# An antibody Fv against a bacterial HxlR-type protein

The starting design is an antibody Fv that sits across the helices and loops of a bacterial HTH hxlR-type domain-containing protein. All structures and binding effects here are computed predictions, not experimental measurements.

Target: MGMGENKLPQCGVERFLLLLDGPWATLLVRELLHGPRRFTELRETLAGISAHTLTHRLRRFEAHGLVTRTAYAETPPRVVYELTDLGRSLSDVLNAMNAWGETIPDDRLERL

Starting design: VH: QVQLQESGPGLVKPSETLSLTCTVSGFSLKFAKIHWVRQAPGKGLEWLGVIASGGYTHYNTPFTSRLTISVDTSKNQFSLKLSSVTAADTAVYYCARERFDYFDHWGQGTLVTVSS VL: EIVLTQSPDFQSVTPKEKVTITCRASQSVYSNLHWYQQKPDQSPKLLIKHASNLASGIPSRFSGSGSGTDFTLTINSLEAEDAATYYCQQGLQYPFTFGQGTKLEIK

Here is the predicted structure of the unmutated complex.
Amino acid sequence: MGMGENKLPQCGVERFLLLLDGPWATLLVRELLHGPRRFTELRETLAGISAHTLTHRLRRFEAHGLVTRTAYAETPPRVVYELTDLGRSLSDVLNAMNAWGETIPDDRLERL
Amino acid sequence: QVQLQESGPGLVKPSETLSLTCTVSGFSLKFAKIHWVRQAPGKGLEWLGVIASGGYTHYNTPFTSRLTISVDTSKNQFSLKLSSVTAADTAVYYCARERFDYFDHWGQGTLVTVSS
Amino acid sequence: EIVLTQSPDFQSVTPKEKVTITCRASQSVYSNLHWYQQKPDQSPKLLIKHASNLASGIPSRFSGSGSGTDFTLTINSLEAEDAATYYCQQGLQYPFTFGQGTKLEIK
Repeated sequence: MGMGENKLPQCGVERFLLLLDGPWATLLVRELLHGPRRFTELRETLAGISAHTLTHRLRRFEAHGLVTRTAYAETPPRVVYELTDLGRSLSDVLNAMNAWGETIPDDRLERL
Repeated sequence: QVQLQESGPGLVKPSETLSLTCTVSGFSLKFAKIHWVRQAPGKGLEWLGVIASGGYTHYNTPFTSRLTISVDTSKNQFSLKLSSVTAADTAVYYCARERFDYFDHWGQGTLVTVSS
Repeated sequence: EIVLTQSPDFQSVTPKEKVTITCRASQSVYSNLHWYQQKPDQSPKLLIKHASNLASGIPSRFSGSGSGTDFTLTINSLEAEDAATYYCQQGLQYPFTFGQGTKLEIK
């Protein structure tokens, strides 16, 4: 069969990781939760993110239906990224991650 | 220990520019966001805007033409300028540190009175 | 803009009794709703984050509940030191907004 068999994970956590893996994915969702952003504005809040990484993440989010990209007809064009309803539904997931992370004492995080 | 402290003139004349500084210590400015909130005497809290340490700002809609928030990370200072002030801008001005989406630490606040 | 409406505006309460304060959002904020206590001439102090999570150092007599549009702050067995003004705040989207406040006095 030319398309191959679908081997998507059955576990919800594994399915989540297909969308939101790596060090920047959830932080990018967090920033977009507060409203639409241009590319440069995201770089201004996500200190240290490379343009390549941010571009790759935004393209993946758009492809998976988490983000929409809108280009306004201006000179130069104004491009704005915004969470979809699916993307916004991650709000309580991020809240739970934050609540759990805040219970972890500093010395646990400093272990190597 | 986390500290935020507002400073600036307590009296500003109408039509002039209100200028305040928030000096912070005890936490990393990497990914830091500082918010400005004000409270007119006897009134509730009003959100003015936010700045990320990388320079991103967002201002509450009524203030977009008059408000400038800036940061100097080398001095651990966040600044607020509000132009063309009137008596309606008389308030206690707070800076506050964002944790995720809430404010876990606030400065002590500074009263600014707009009067001739 | 997400409007937060608190109820009541003012409440006078006997010590040791249960107090309930509500906050209603004009649209869903999920669990991105926080509560602050402000005493006269003081800065606001975080009480509850994300609807129900007690902030560090806050007595267990404070609790919060709700999600979406309807939220409640509860003080079980009120203490005299709890006389203050209470504010809800949504952290979902900019502009962040506050409720108008609920002033709580001790009889």

Numbering is sequential along each chain and follows no antibody scheme. Binder residues carry VH or VL, and all others belong to the target.

VH Y56 lies against R37, E41, E44 and T45, while VH F100 rests on R30, L94, N95 and N98. CDR-L3 gathers around H34, and CDR-L1 hydrogen-bonds to S91, D92 and N95. Salt bridges join VH K33 to E31 and VL K49 to E102. Each variant is built from and compared with the incumbent, the best design so far.

## The R37 patch, E31 and the N95 helix

VH Y56L with VL N32F and VL Y94N is expected to be a much weaker binder. The substitutions remove the side chains that hydrogen-bond to R37, S91 and N95, along with a ring against H34. No reliable pose emerges, so the new contacts are unknown.

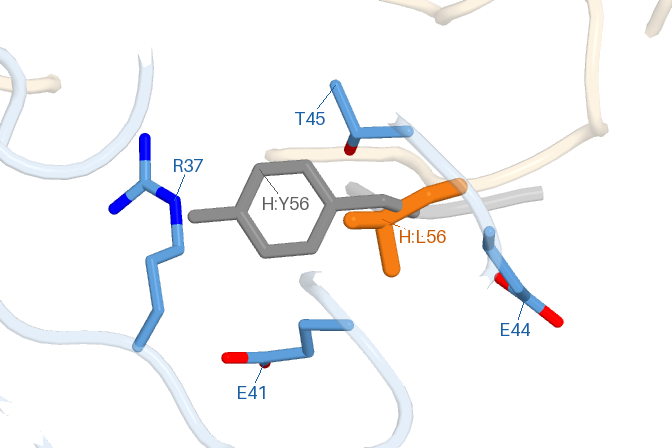
VH Y56L beside R37, E41, E44 and T45, with the old side chain gray, the new one orange and target residues blue. Throughout, dashed lines are the polar contacts of just the one model drawn; a bond that most other predictions lack is treated as absent in the text.

Pairing VH Y102I with VL Y94D gives a weaker predicted binder. The aspartate keeps the backbone hydrogen bond to H34 and adds a salt bridge to R37, but isoleucine cannot replace the tyrosine's hydrogen bond to E102. That loss may outweigh the new charge pair.

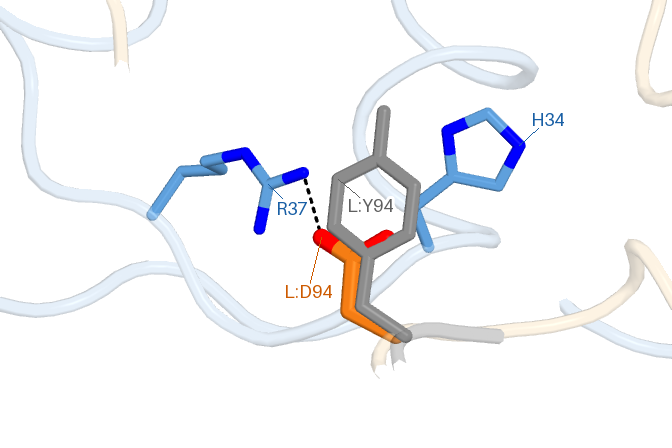
VL Y94D with target H34 and R37.

With VH K30W, VL S31Y and VL G91L, a much weaker binder is expected. The small VL S31 hydrogen-bonds to D92 and N95, while the other two original residues only graze the target. Crowding is plausible, but the variant cannot be placed with confidence.

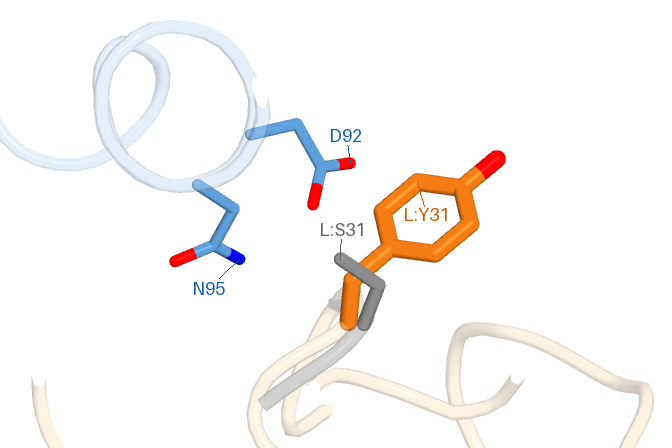
VL S31Y laid onto the incumbent's pose, near D92 and N95.

VH K33N plus VL F96H is predicted to bind more weakly. Neutral asparagine gives up the E31 salt bridge, histidine scarcely reaches H34 where phenylalanine packed, and VL L92 loses its backbone bond to H34. Either site could account for the decline.

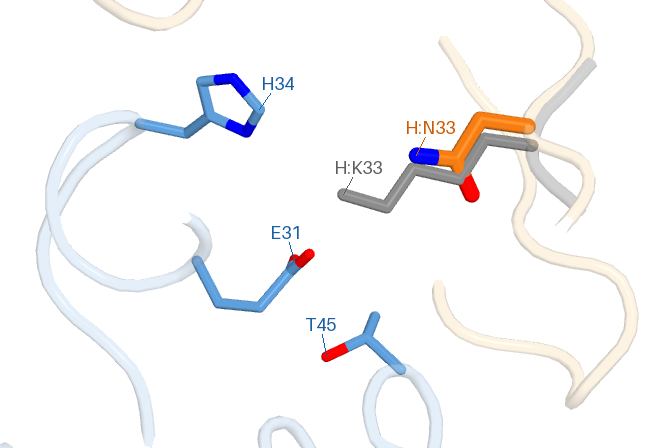
VH K33N with target E31, H34 and T45.

The variant carrying VH K33R and VL N32Y is expected to be a far weaker binder. Arginine preserves the charge facing E31, whereas tyrosine puts a large ring where a compact amide bonded to S91 and N95. Without a dependable pose, a poor fit there remains a guess.

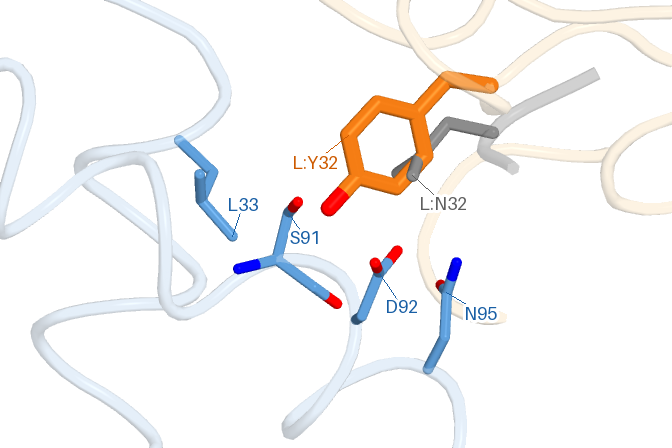
VL N32Y among target L33, S91, D92 and N95.

When VH K33R comes with VH G55K, the prediction is a weaker binder. Arginine keeps the E31 salt bridge but sits near positive R30, where the original lysine sat near R37. The new lysine, like the glycine it replaces, only brushes E44. Repulsion from R30 is possible, though these contacts give no clear explanation.

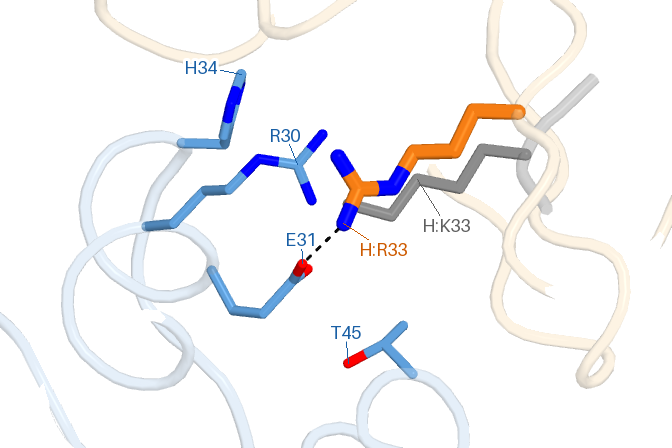
VH K33R near target R30, E31, H34 and T45.

A weaker binder is also expected from VH Y56W with VL S31T. Threonine retains the serine's hydrogen bonds and adds packing against D92. Tryptophan covers the same patch as tyrosine but drops the bond to R37, and its larger ring may suit this surface less well.

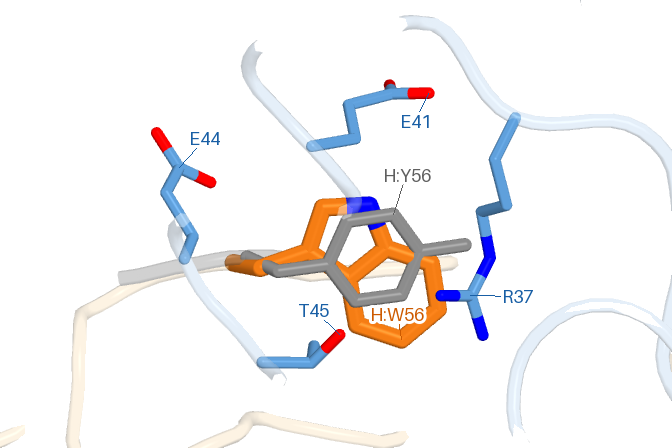
VH Y56W against R37, E41, E44 and T45.

## The surfaces around H34 and A47

VL L92V combined with VL Y94N is predicted to be a weaker binder. Valine loses the leucine's backbone bond to H34. Asparagine keeps its own backbone bond, but neither it nor VL Q93 now packs against that histidine, suggesting a looser hold by the whole loop.

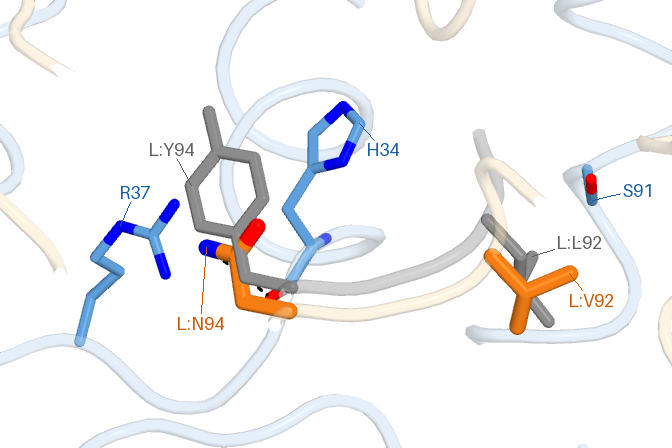
VL Y94N and VL L92V with target H34, R37 and S91.

VL G91S combined with VL Q93L is expected to be a stronger binder. Serine makes a backbone hydrogen bond to H34, which glycine hardly touched, and leucine takes over the glutamine's packing there. Either the added bond or the more hydrophobic cover for the ring could help. Both substitutions enter the incumbent.

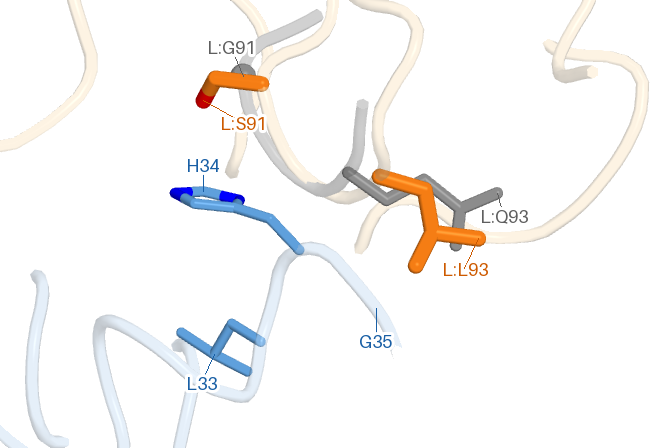
VL Q93L and VL G91S beside L33, H34 and G35.

Adding VH F31L and VH Y56F yields a stronger predicted binder, and both are carried forward. Leucine rests on L46 and A47, a reasonable nonpolar match, where the incumbent's phenylalanine met W24 and A47. VH F56 gives up the hydrogen bond to R37 but keeps the ring packing and reaches T45, so the hydroxyl appears dispensable in this pairing.

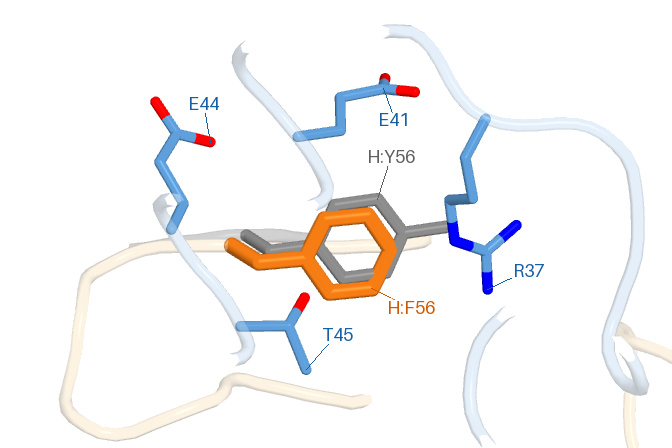
VH Y56F against R37, E41, E44 and T45.

VH R99Y with VL Y94W is expected to be a much weaker binder. Tyrosine packs against E102, which arginine only skimmed, and tryptophan preserves the contacts with H34 and R37. Elsewhere, CDR-H2 loses some packing on E44 and T45. Removing a positive charge near E102 may also hurt, but the local contacts do not explain so large a drop.

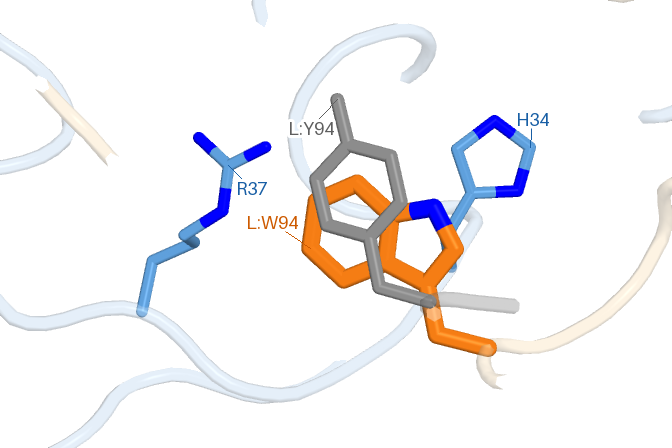
VL Y94W with target H34 and R37.

## CDR-H2 and the neighbouring loops

Together, VH G54R, VL Y30W and VL H50S make a far weaker predicted binder. Arginine packs against E44 and A47, which glycine scarcely met, and tryptophan extends the tyrosine's contact with target S91 to S89 and D92. However, serine loses the histidine's hydrogen bond to N95, and several VH contacts with E44, T45 and L46 disappear. The added bulk apparently fails to compensate.

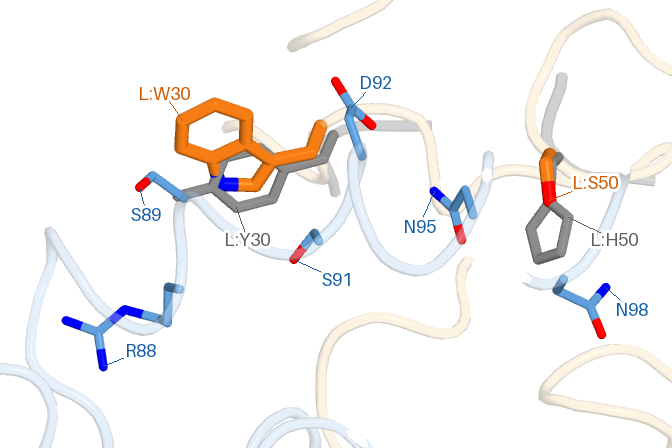
VL Y30W and VL H50S along target R88, S89, S91, D92, N95 and N98.

For VH G54N, VH F56R and VH R99K, the expectation is a much weaker binder. Of the original residues, only VH F56 packs substantially on the target. Arginine removes that ring and puts a positive charge near R37 as well as the glutamates. The pose is too uncertain to show what follows.

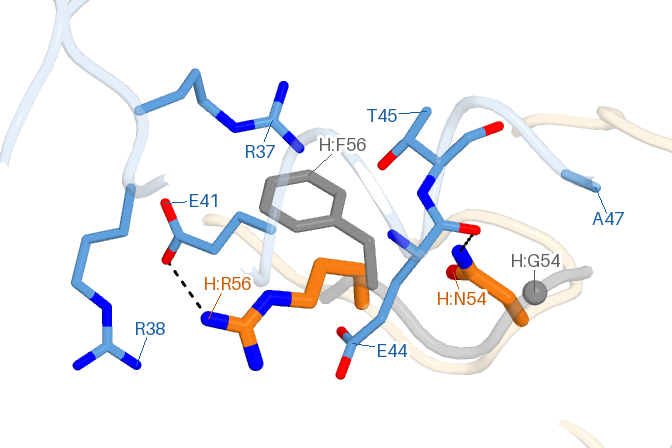
VH F56R and VH G54N with R37, R38, E41, E44, T45 and A47.

VH L31D plus VH G54Y is predicted to bind more weakly. Tyrosine gains a hydrogen bond to T45, but VH A52 and VH F56 lose their packing there. Aspartate abandons L46 and A47, consistent with a charged group being a poor partner for a nonpolar patch.

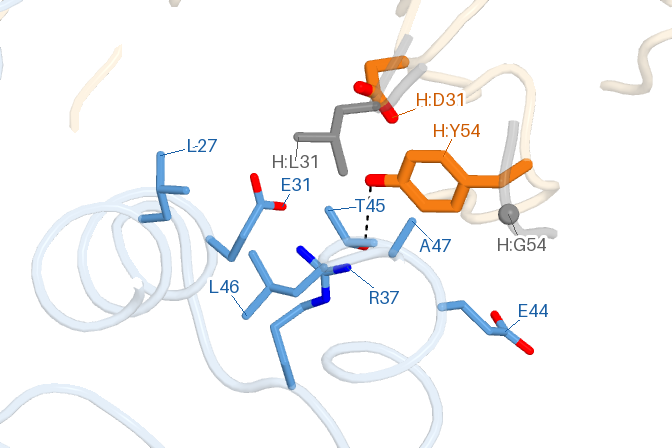
VH L31D and VH G54Y with L27, E31, R37, E44, T45, L46 and A47.

Introducing VH G54L and VH Y102F gives a weaker expected binder. Leucine adds packing on E44 and A47, while phenylalanine lacks the hydroxyl that bonded to E102. Both replacements tried for VH Y102 lose this bond, which suggests it matters, although neither is tested alone.

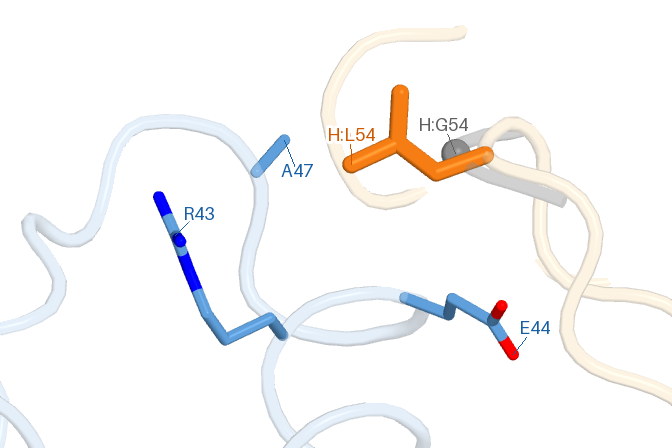
VH G54L near target R43, E44 and A47.

A much weaker binder is predicted for VH A52L with VL Y94T. Leucine makes only glancing contact where alanine sat against T45, and VH L31 comes away from L46 and A47, as though the larger side chain props the interface open. Threonine still hydrogen-bonds to H34 but loses the ring's packing on H34 and R37.

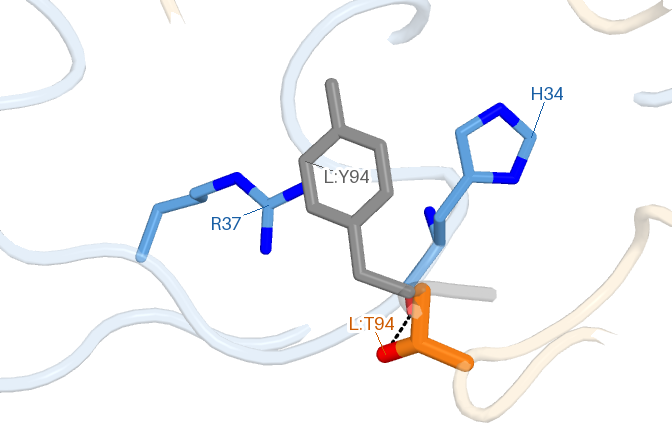
VL Y94T with target H34 and R37.

The variant with VH F56Y, VH E98D and VL S91G is expected to be a stronger binder and becomes the incumbent. Tyrosine restores the hydrogen bond to R37, and glycine gives up the serine's backbone bond to H34. VH D98 forms a salt bridge with R30, whereas the longer glutamate had no stable contact. Nearby, VH D101 now pairs with R30 and hydrogen-bonds to H34, although VH F100 leaves N95. The acidic network is a plausible source of the gain, but no variant isolates it.

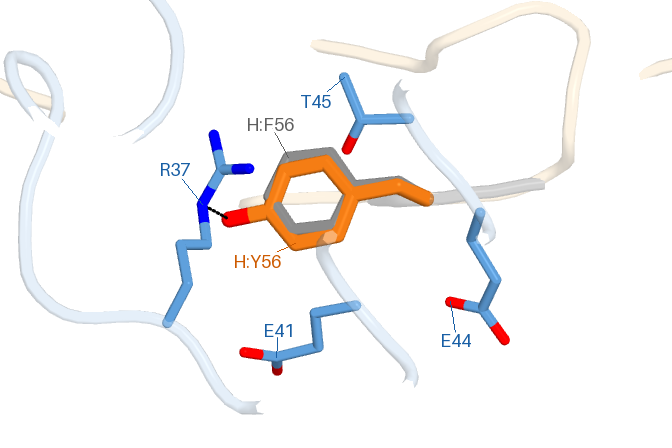
VH F56Y against R37, E41, E44 and T45.

## The whole interface

This incumbent is the best design overall and is expected to be a much stronger binder than the start. It retains VH F31L, VH E98D and VL Q93L, with VH Y56 and VL G91 back as they began.

Final design: VH: QVQLQESGPGLVKPSETLSLTCTVSGFSLKLAKIHWVRQAPGKGLEWLGVIASGGYTHYNTPFTSRLTISVDTSKNQFSLKLSSVTAADTAVYYCARDRFDYFDHWGQGTLVTVSS VL: EIVLTQSPDFQSVTPKEKVTITCRASQSVYSNLHWYQQKPDQSPKLLIKHASNLASGIPSRFSGSGSGTDFTLTINSLEAEDAATYYCQQGLLYPFTFGQGTKLEIK

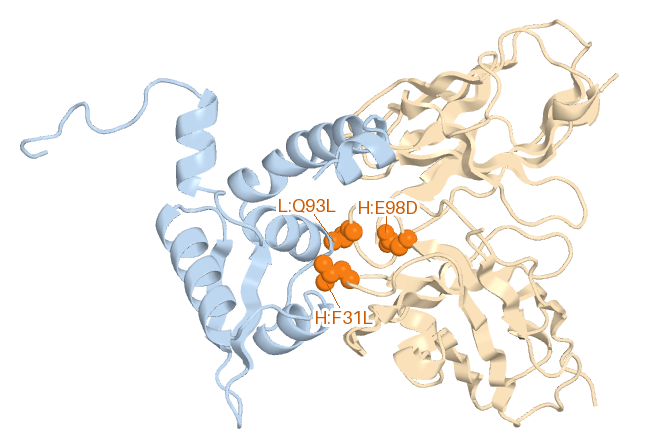
The final complex, with the target pale blue, the binder pale orange and side chains that differ from the start as orange spheres.

The predictions favor enclosing H34 with nonpolar and aromatic side chains, supplied by VL L93, VL Y94 and VL F96, supported by backbone hydrogen bonds. They also favor tyrosine or phenylalanine at VH 56 over the R37 patch, leucine at VH 31 against L46 and A47, and small residues at VH 52 and VH 54. VH F100 packs against R30, L94 and N98 but is never varied.

The preferred polar pattern places VH D98 and VH D101 at R30, VH K33 at E31, and VH Y102 and VL K49 at E102. VL S31, VL N32 and VL H50 supply hydrogen bonds around N95.

Because substitutions always come in groups, cautions about single positions are inferences. The predictions argue against bulk at VH 52, VH 54, VL 31 and VL 32, a negative charge at VH 31, replacing VL Y94, and trading the polar contacts with E31 or E102 for extra contact elsewhere.